User: What surface does this minibinder cover on its target, a nuclear transport factor 2 family protein from Hyphomicrobiales?

Target: MTRSPKNSQLPTRSARQVFEDHLRLRLQGRLEEDLARNYAADVVLLTVNSNDCGHDALRNSARRLREQLPGAKFELIKKQVRERFALLIWRATSARFDAADGADTFFIQDGLIRLQTIHYRLLLSADY

Starting binder: SGKYSTKQGFIIFKELMKIAKKIPDSEENKKKGEELYKEFEKAKTKEEKQETINKALELLQSM

Folding the sequences together gives this model.
Amino acid sequence: MTRSPKNSQLPTRSARQVFEDHLRLRLQGRLEEDLARNYAADVVLLTVNSNDCGHDALRNSARRLREQLPGAKFELIKKQVRERFALLIWRATSARFDAADGADTFFIQDGLIRLQTIHYRLLLSADY
Amino acid sequence: SGKYSTKQGFIIFKELMKIAKKIPDSEENKKKGEELYKEFEKAKTKEEKQETINKALELLQSM
Repeated sequence: MTRSPKNSQLPTRSARQVFEDHLRLRLQGRLEEDLARNYAADVVLLTVNSNDCGHDALRNSARRLREQLPGAKFELIKKQVRERFALLIWRATSARFDAADGADTFFIQDGLIRLQTIHYRLLLSADY
Repeated sequence: SGKYSTKQGFIIFKELMKIAKKIPDSEENKKKGEELYKEFEKAKTKEEKQETINKALELLQSM
């Protein structure tokens, strides 16, 4: 008995499902679960200050944001998903600094984030 | 694009150095921050001080 090559793949999560799960986990502070579930082991991260890959690139990026914006309140302004691509527009506020004009892009394939870009502008908090 | 007072500039440099101390293997960033702070202190015009503050924010974001 031979298996049909036409149906050799089990369903994987859509780009939208991966993107939404990623956002949910990160807003809950569950970085390691997000990395294990939603990120390719060789994910590429591109930012104005980095060109790196792997889960450690994402851990470093998260640490940087936590140091800059301790206890930040994140606001997700706009989400767009088309095929394998996603966009997040965001901002954040904290006691010392704010992040303005936040924008992340994602390439999501085979149920995993393969590329992410991150951009934002760091400002001294308006309350200072 | 933000404009900051000299007092706010001091706060930004203080936070930069505080964060740099928390990061292992950060001697290059510490040196850059100290050099920028010296430039900030020596700057005689508001424009020169603003430029050093902008550079400090860029460095802070990259650490």

Reply: It covers the target's strand residues Phe97, Tyr120, Leu122 and Leu124, helical Arg63, Arg64, Glu67 and Gln68, and loop residues Asn49, Arg96 and Tyr128. All structures and outcomes here are computed, not measured.

User: In binder helix 1, Ile11 rests against target Tyr128. Is I11K worth pursuing?

Reply: Yes, predicted binding is far better, making it the current lead. Lys11 keeps that contact and hydrogen-bonds to Tyr128's backbone, while binder Glu15 also engages Tyr128. Together they probably secure this target loop.

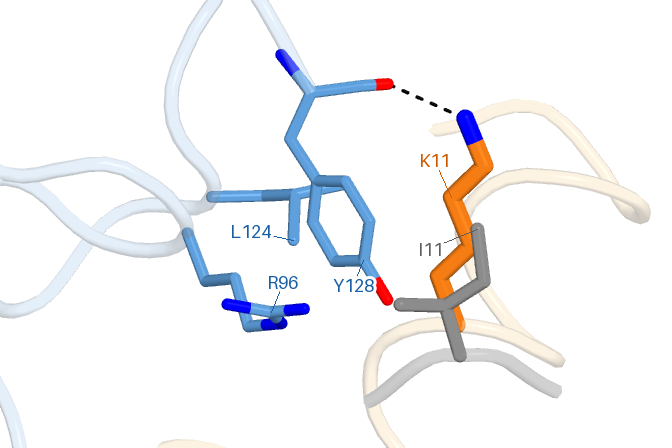
I11K beside target Arg96, Leu124 and Tyr128, with the old side chain gray, the new orange and target residues blue. Each close-up shows one of several predicted models, with close polar atoms joined by dashes; the text counts only contacts that most of the models share.

User: Binder Tyr4 holds target Leu124, Leu57 grazes Phe97 and Leu122, and Ser62 meets Asn49. Does Y4R/L57F/S62A outperform the current lead?

Reply: No, it is predicted to underperform badly. No reliable pose emerges, so contacts cannot identify the cause.

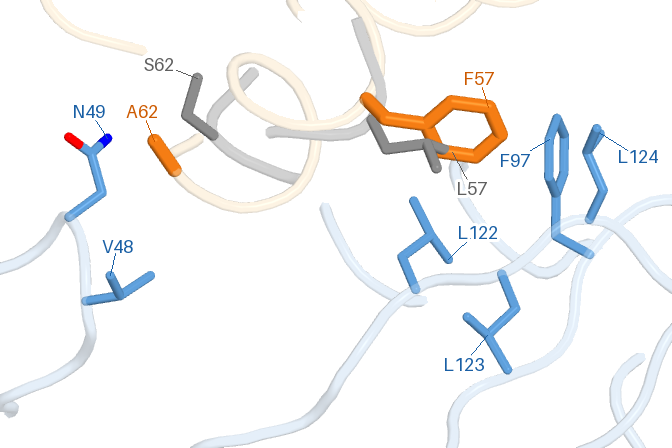
L57F and S62A near target Asn49, Phe97 and Leu122.

User: In binder helix 3, Gln61 lies against target Tyr120 and hydrogen-bonds to its backbone. Is Q61K bad news?

Reply: Yes, very bad for predicted binding in this background. The binder cannot be placed with confidence, leaving the reason unclear.

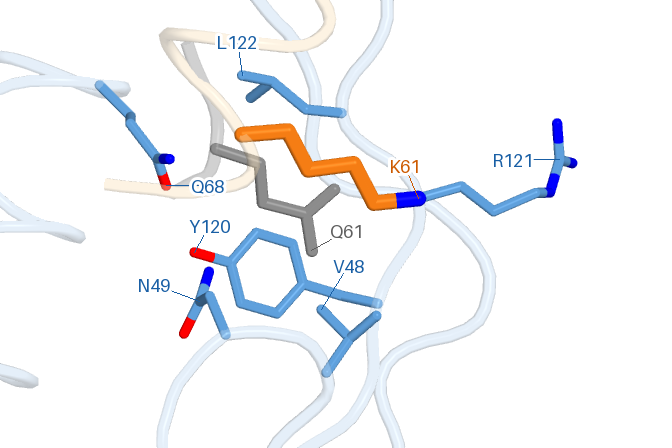
Q61K near target Asn49, Gln68 and Tyr120.

User: Binder Leu60 touches target Phe97, while Phe10 and Glu41 lack steady target contacts. Does binding drop with F10Y/E41K/L60I?

Reply: No, predicted binding rises, and this becomes the current lead. Ile60 keeps the backbone hydrogen bond to target Gln68 and meets both Phe97 and Leu122. Its branching may suit this hydrophobic patch, though no edit is isolated.

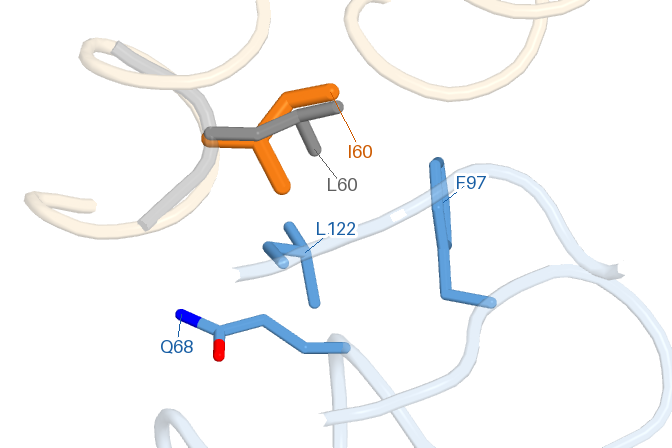
L60I beside target Gln68, Phe97 and Leu122.

User: Is K11E/E47K/I60L worth pursuing? Binder Lys11 holds target Tyr128, Ile60 covers Phe97 and Leu122, and Glu47 has no steady partner.

Reply: No, it is predicted to bind far worse. Leu60 keeps those contacts, but Glu11 bonds to Tyr128 without engaging its backbone, and binder Glu15 loses its packing there. Neighboring negative charges may be unfavorable.

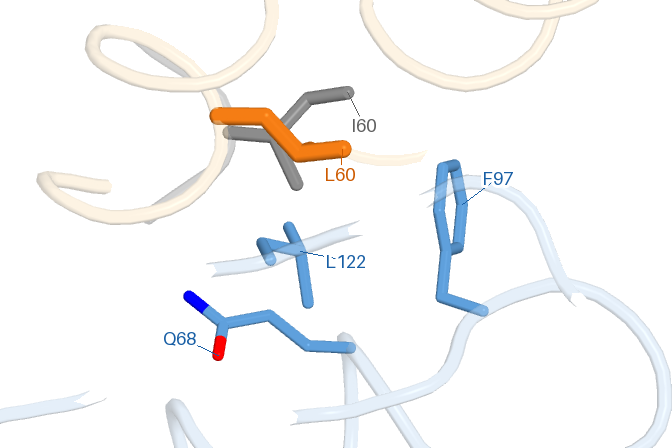
I60L beside target Gln68, Phe97 and Leu122.

User: Binder Glu15 pairs with target Arg96, Ile60 covers the hydrophobic patch, and Met63's backbone bonds to target Arg63. Does E15A/I60K/M63T beat the current lead?

Reply: No, it falls far behind in the predictions, without a dependable pose. Removing a salt bridge and putting charge on the patch are both plausible causes.

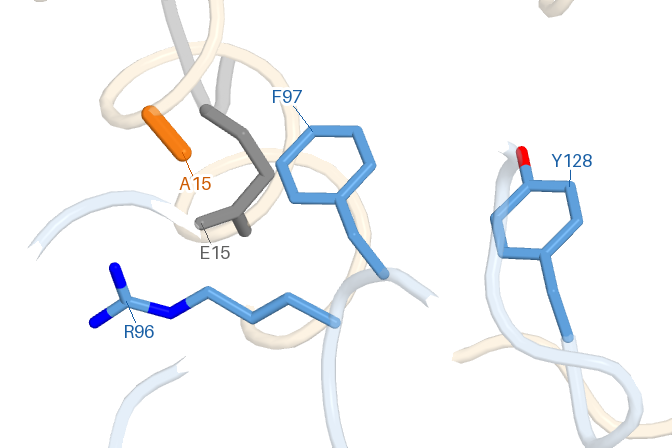
E15A near target Arg96, Phe97 and Tyr128.

User: Binder Tyr4 and Gln8 touch target Leu124, and Met63 bonds to target Arg63. Is Y4I/Q8L/M63E bad news?

Reply: Yes, modelled binding is far worse. The placement is uncertain, though losing Tyr4's hydrogen bond could contribute.

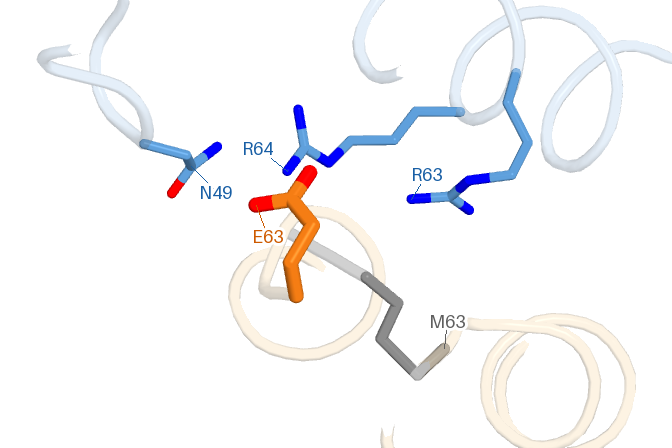
M63E, laid onto the earlier design's pose, near target Asn49, Arg63 and Arg64.

User: Binder Gln61 reaches target Tyr120 and Leu122. Does binding go down with Q61D?

Reply: Yes, predicted binding drops sharply. Asp61 makes only backbone hydrogen bonds, to target Asn49 and Gln68. It is probably too short to reach the strand.

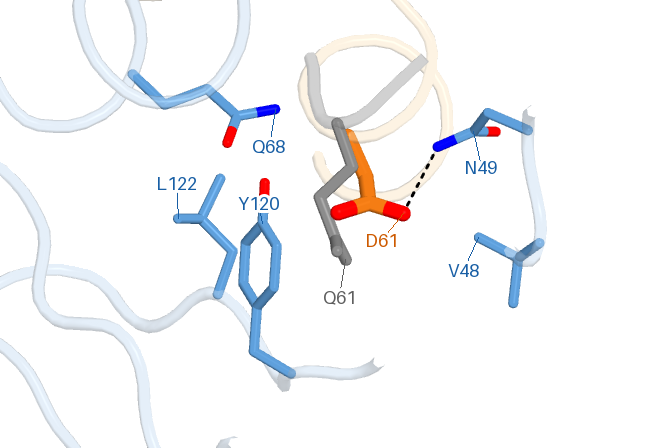
Q61D near target Gln68, Tyr120 and Leu122.

User: Binder Tyr4 and Ile12 contact target Leu124, and Leu57 meets Phe97. Is Y4W/I12P/L57F worth pursuing?

Reply: No, expected binding is far worse, with no trustworthy pose. Proline may disrupt helix 1, although the larger rings could also interfere.

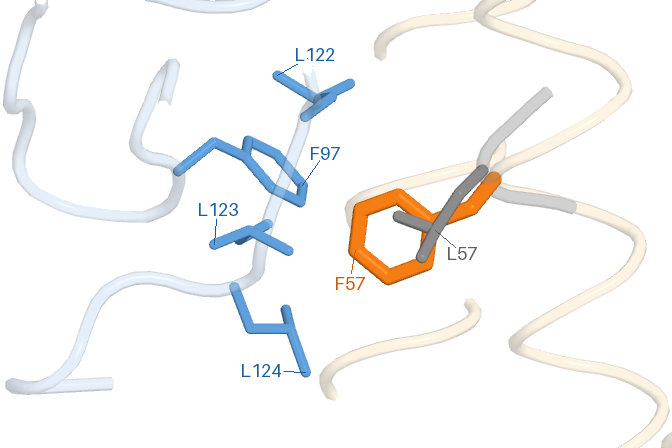
L57F near target Phe97, Leu122, Leu123 and Leu124.

User: Binder Glu15 pairs with target Arg96, Lys18 sits near that same positive charge, and Gln61 holds Tyr120. Does E15Q/K18L/Q61G outperform the current lead?

Reply: No, it is predicted to do far worse, and its position is unresolved. Losing the salt bridge and Gln61's reach may outweigh any relief from repulsion.

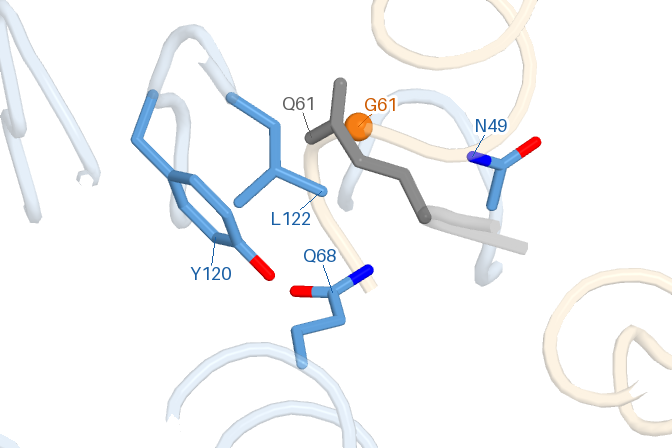
Q61G near target Gln68, Tyr120 and Leu122.

User: Binder loop residues Gly2 and Lys3 lack steady contacts, while Gln61 meets target Tyr120 and Leu122. Is G2P/K3V/Q61K bad news?

Reply: No, it is good news for predicted binding and becomes the current lead. Pro2 reaches target Leu123, Lys61 preserves glutamine's contacts, and binder Ile60 gains packing against Gln68. Since Q61K alone hurt earlier, the loop edits or the changed background probably matter.

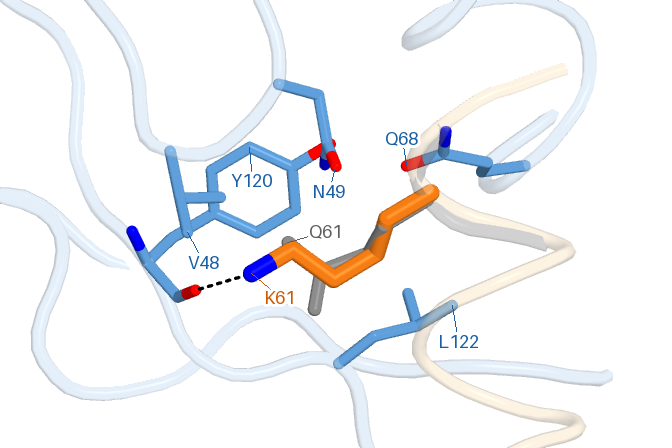
Q61K near target Gln68, Tyr120 and Leu122.

User: Binder Glu15 engages target Arg96 and Tyr128, Leu57 brushes Phe97 and Leu122, and Glu58 has no steady partner. Does binding fall with E15K/L57F/E58D?

Reply: Yes, computed binding falls steeply. Phe57 reaches target Leu123, but the pose shifts, and both the salt bridge and the hold on Tyr128 vanish. Lys15 likely repels Arg96.

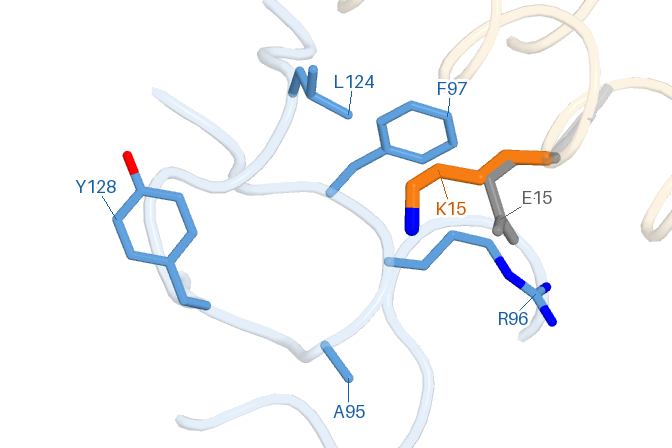
E15K near target Arg96, Phe97 and Tyr128.

User: Binder Pro2 touches target Leu123, Lys11 holds Tyr128, and Ile60 covers the patch. Is P2G/K11E/I60L worth pursuing?

Reply: No, predicted binding is far worse. Leu60 retains its contacts, but Gly2 only skims Leu123, and binder Glu15 again loses its Tyr128 packing, possibly because of Glu11.

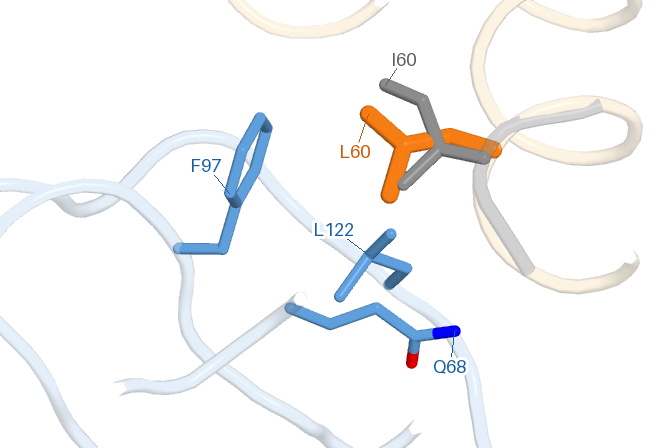
I60L beside target Gln68, Phe97 and Leu122.

User: Binder Ile23 grazes target Arg63, while Met17 and Tyr37 lack steady target contacts. Does M17F/I23S/Y37F outperform the current lead?

Reply: Yes, it is predicted to bind better and becomes the current lead. None of the new residues steadily touches the target, but binder Pro24 now rests on Arg63. The gain may come indirectly, from the loop resettling.

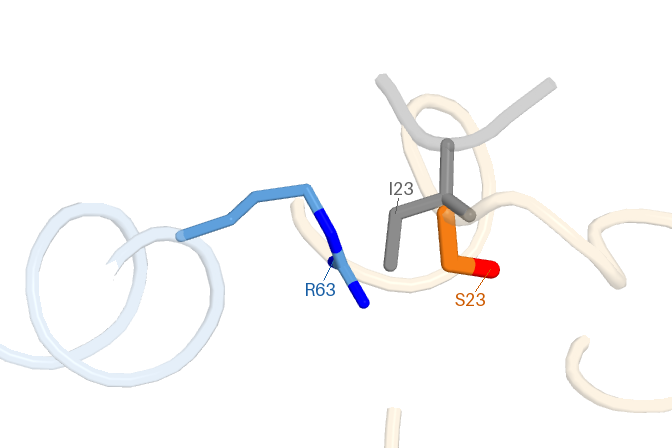
I23S near target Arg63.

User: Binder Ile12 meets target Leu124, Lys14 brushes Tyr128, and Ile60 covers Gln68 and the patch. Is I12M/K14Y/I60T bad news?

Reply: Yes, predicted binding is worse. Met12 keeps its contact and binder Ile19 gains others, but Tyr14 has no steady partner and Thr60 loses the Gln68 packing. Threonine may be too small and polar here.

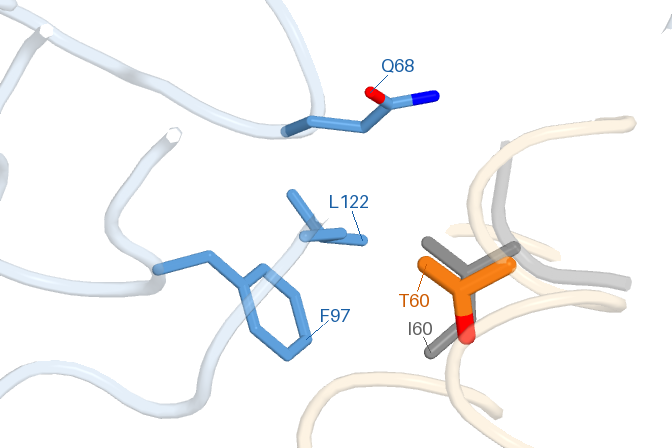
I60T beside target Gln68, Phe97 and Leu122.

User: Binder Gln8 touches target Leu124, Glu15 bonds to Arg96 and Tyr128, and Leu57 meets Phe97. Does binding decline with Q8I/E15M/L57F?

Reply: Yes, modelled binding declines greatly. Met15 and Phe57 find new nonpolar contacts, but Ile8 hardly reaches the target and packing is lost elsewhere. The gains probably cannot replace Glu15's polar bonds.

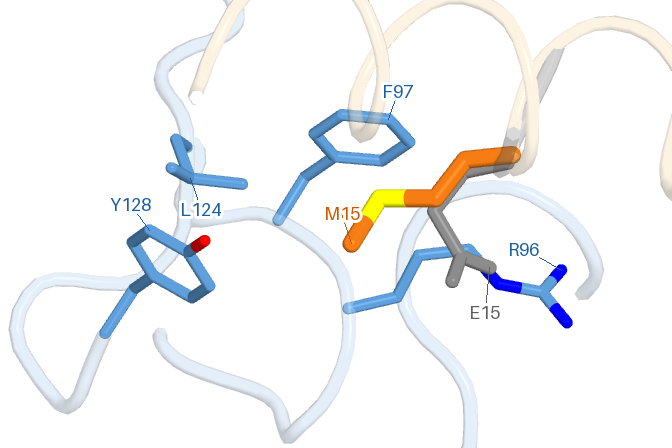
E15M near target Arg96, Phe97, Leu124 and Tyr128.

User: Binder Tyr4 holds target Leu124, Glu58 skims Val48, and Lys61 reaches Tyr120 and Leu122. Is Y4D/E58A/K61A worth pursuing?

Reply: No, it is expected to bind far worse. All those contacts disappear, as does binder Pro2's with target Leu123. The shorter side chains apparently release the strand.

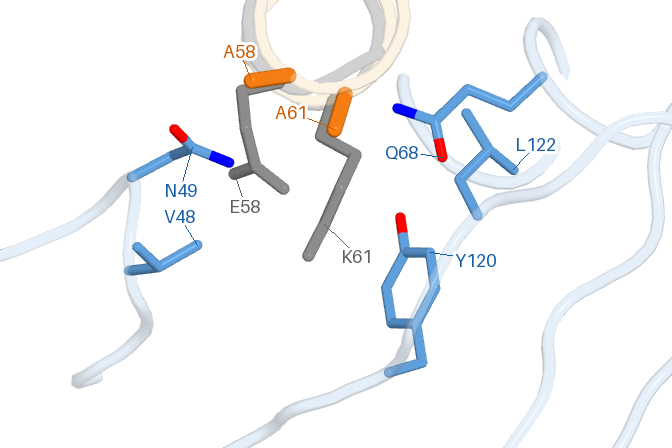
K61A and E58A near target Val48, Tyr120 and Leu122.

User: Binder Gln8 meets target Leu124, Ile60 covers the patch, and Ser62 contacts Asn49 and Arg64. Does Q8L/I60H/S62T beat the current lead?

Reply: No, it trails badly in the predictions, with no convincing pose. Polar histidine may suit the patch poorly, but its effect is not isolated.

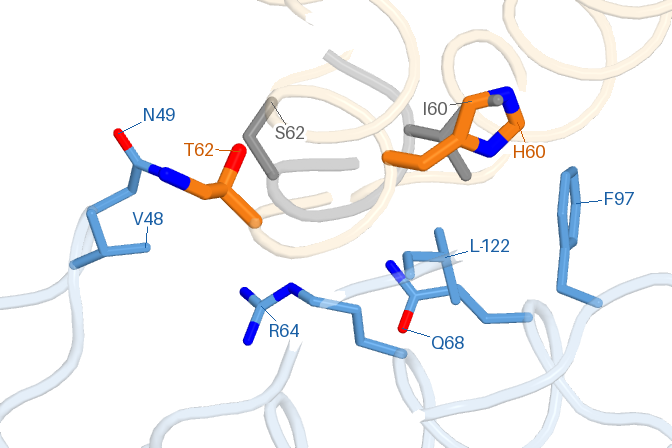
I60H and S62T near target Asn49, Arg64, Phe97 and Leu122.

User: Binder Pro2 touches target Leu123, Lys11 meets Tyr128, and Lys61 spans Tyr120 and Leu122. Does binding go down with P2G/K11E/K61Q?

Reply: Yes, predicted binding goes down. Glu11 hydrogen-bonds to Tyr128, but Gly2 only grazes Leu123 and Gln61 misses Leu122. Looser packing along the strand may contribute.

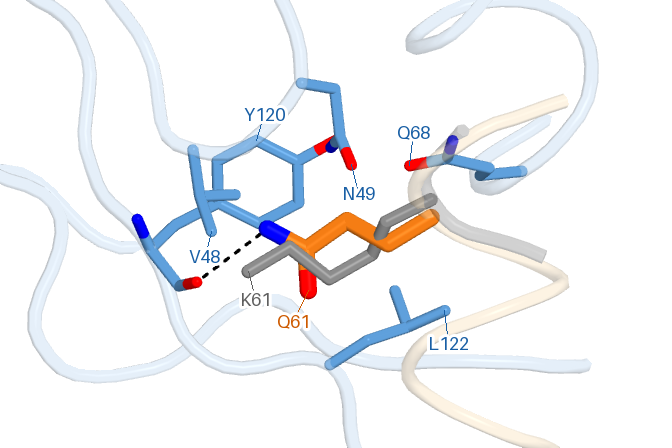
K61Q near target Asn49, Tyr120 and Leu122.

User: Which design is best overall, and what does this target want?

Reply: The best mutant carries I11K, F10Y/E41K/L60I, G2P/K3V/Q61K and M17F/I23S/Y37F. Its interface is confidently modelled, and its predicted binding is far better than the starting binder's.

Final binder: SPVYSTKQGYKIFKELFKIAKKSPDSEENKKKGEELFKEFKKAKTKEEKQETINKALELIKSM

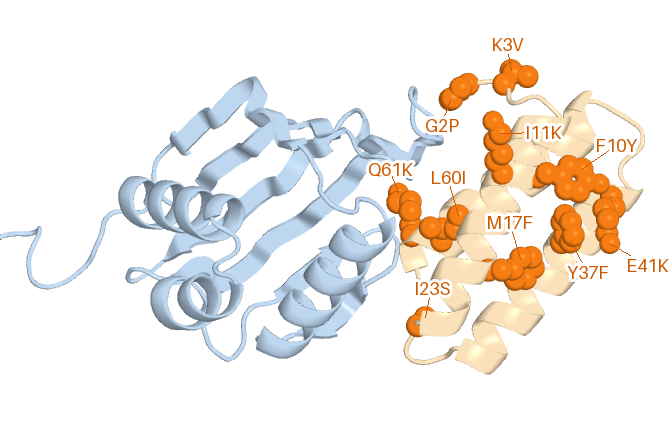
The final complex, with the target pale blue, the binder pale orange and side chains that differ from the start as orange spheres.

The predictions favor a binder that follows the target's strand, with Pro2 on Leu123, Tyr4, Gln8 and Ile12 on Leu124, and a long hydrogen-bonding side chain at 61, lysine or glutamine depending on background, reaching Tyr120. They favor aliphatic Leu57 and Ile60 at the target's Phe97 and Leu122 patch. On binder helix 1, they favor Lys11 against target Tyr128 and Glu15 linking Arg96 and Tyr128.

They disfavor short side chains at binder position 61. On evidence from combined edits only, they also disfavor replacing Tyr4 or Glu15, glutamate at 11, proline at 12, phenylalanine at 57 and polar residues at 60.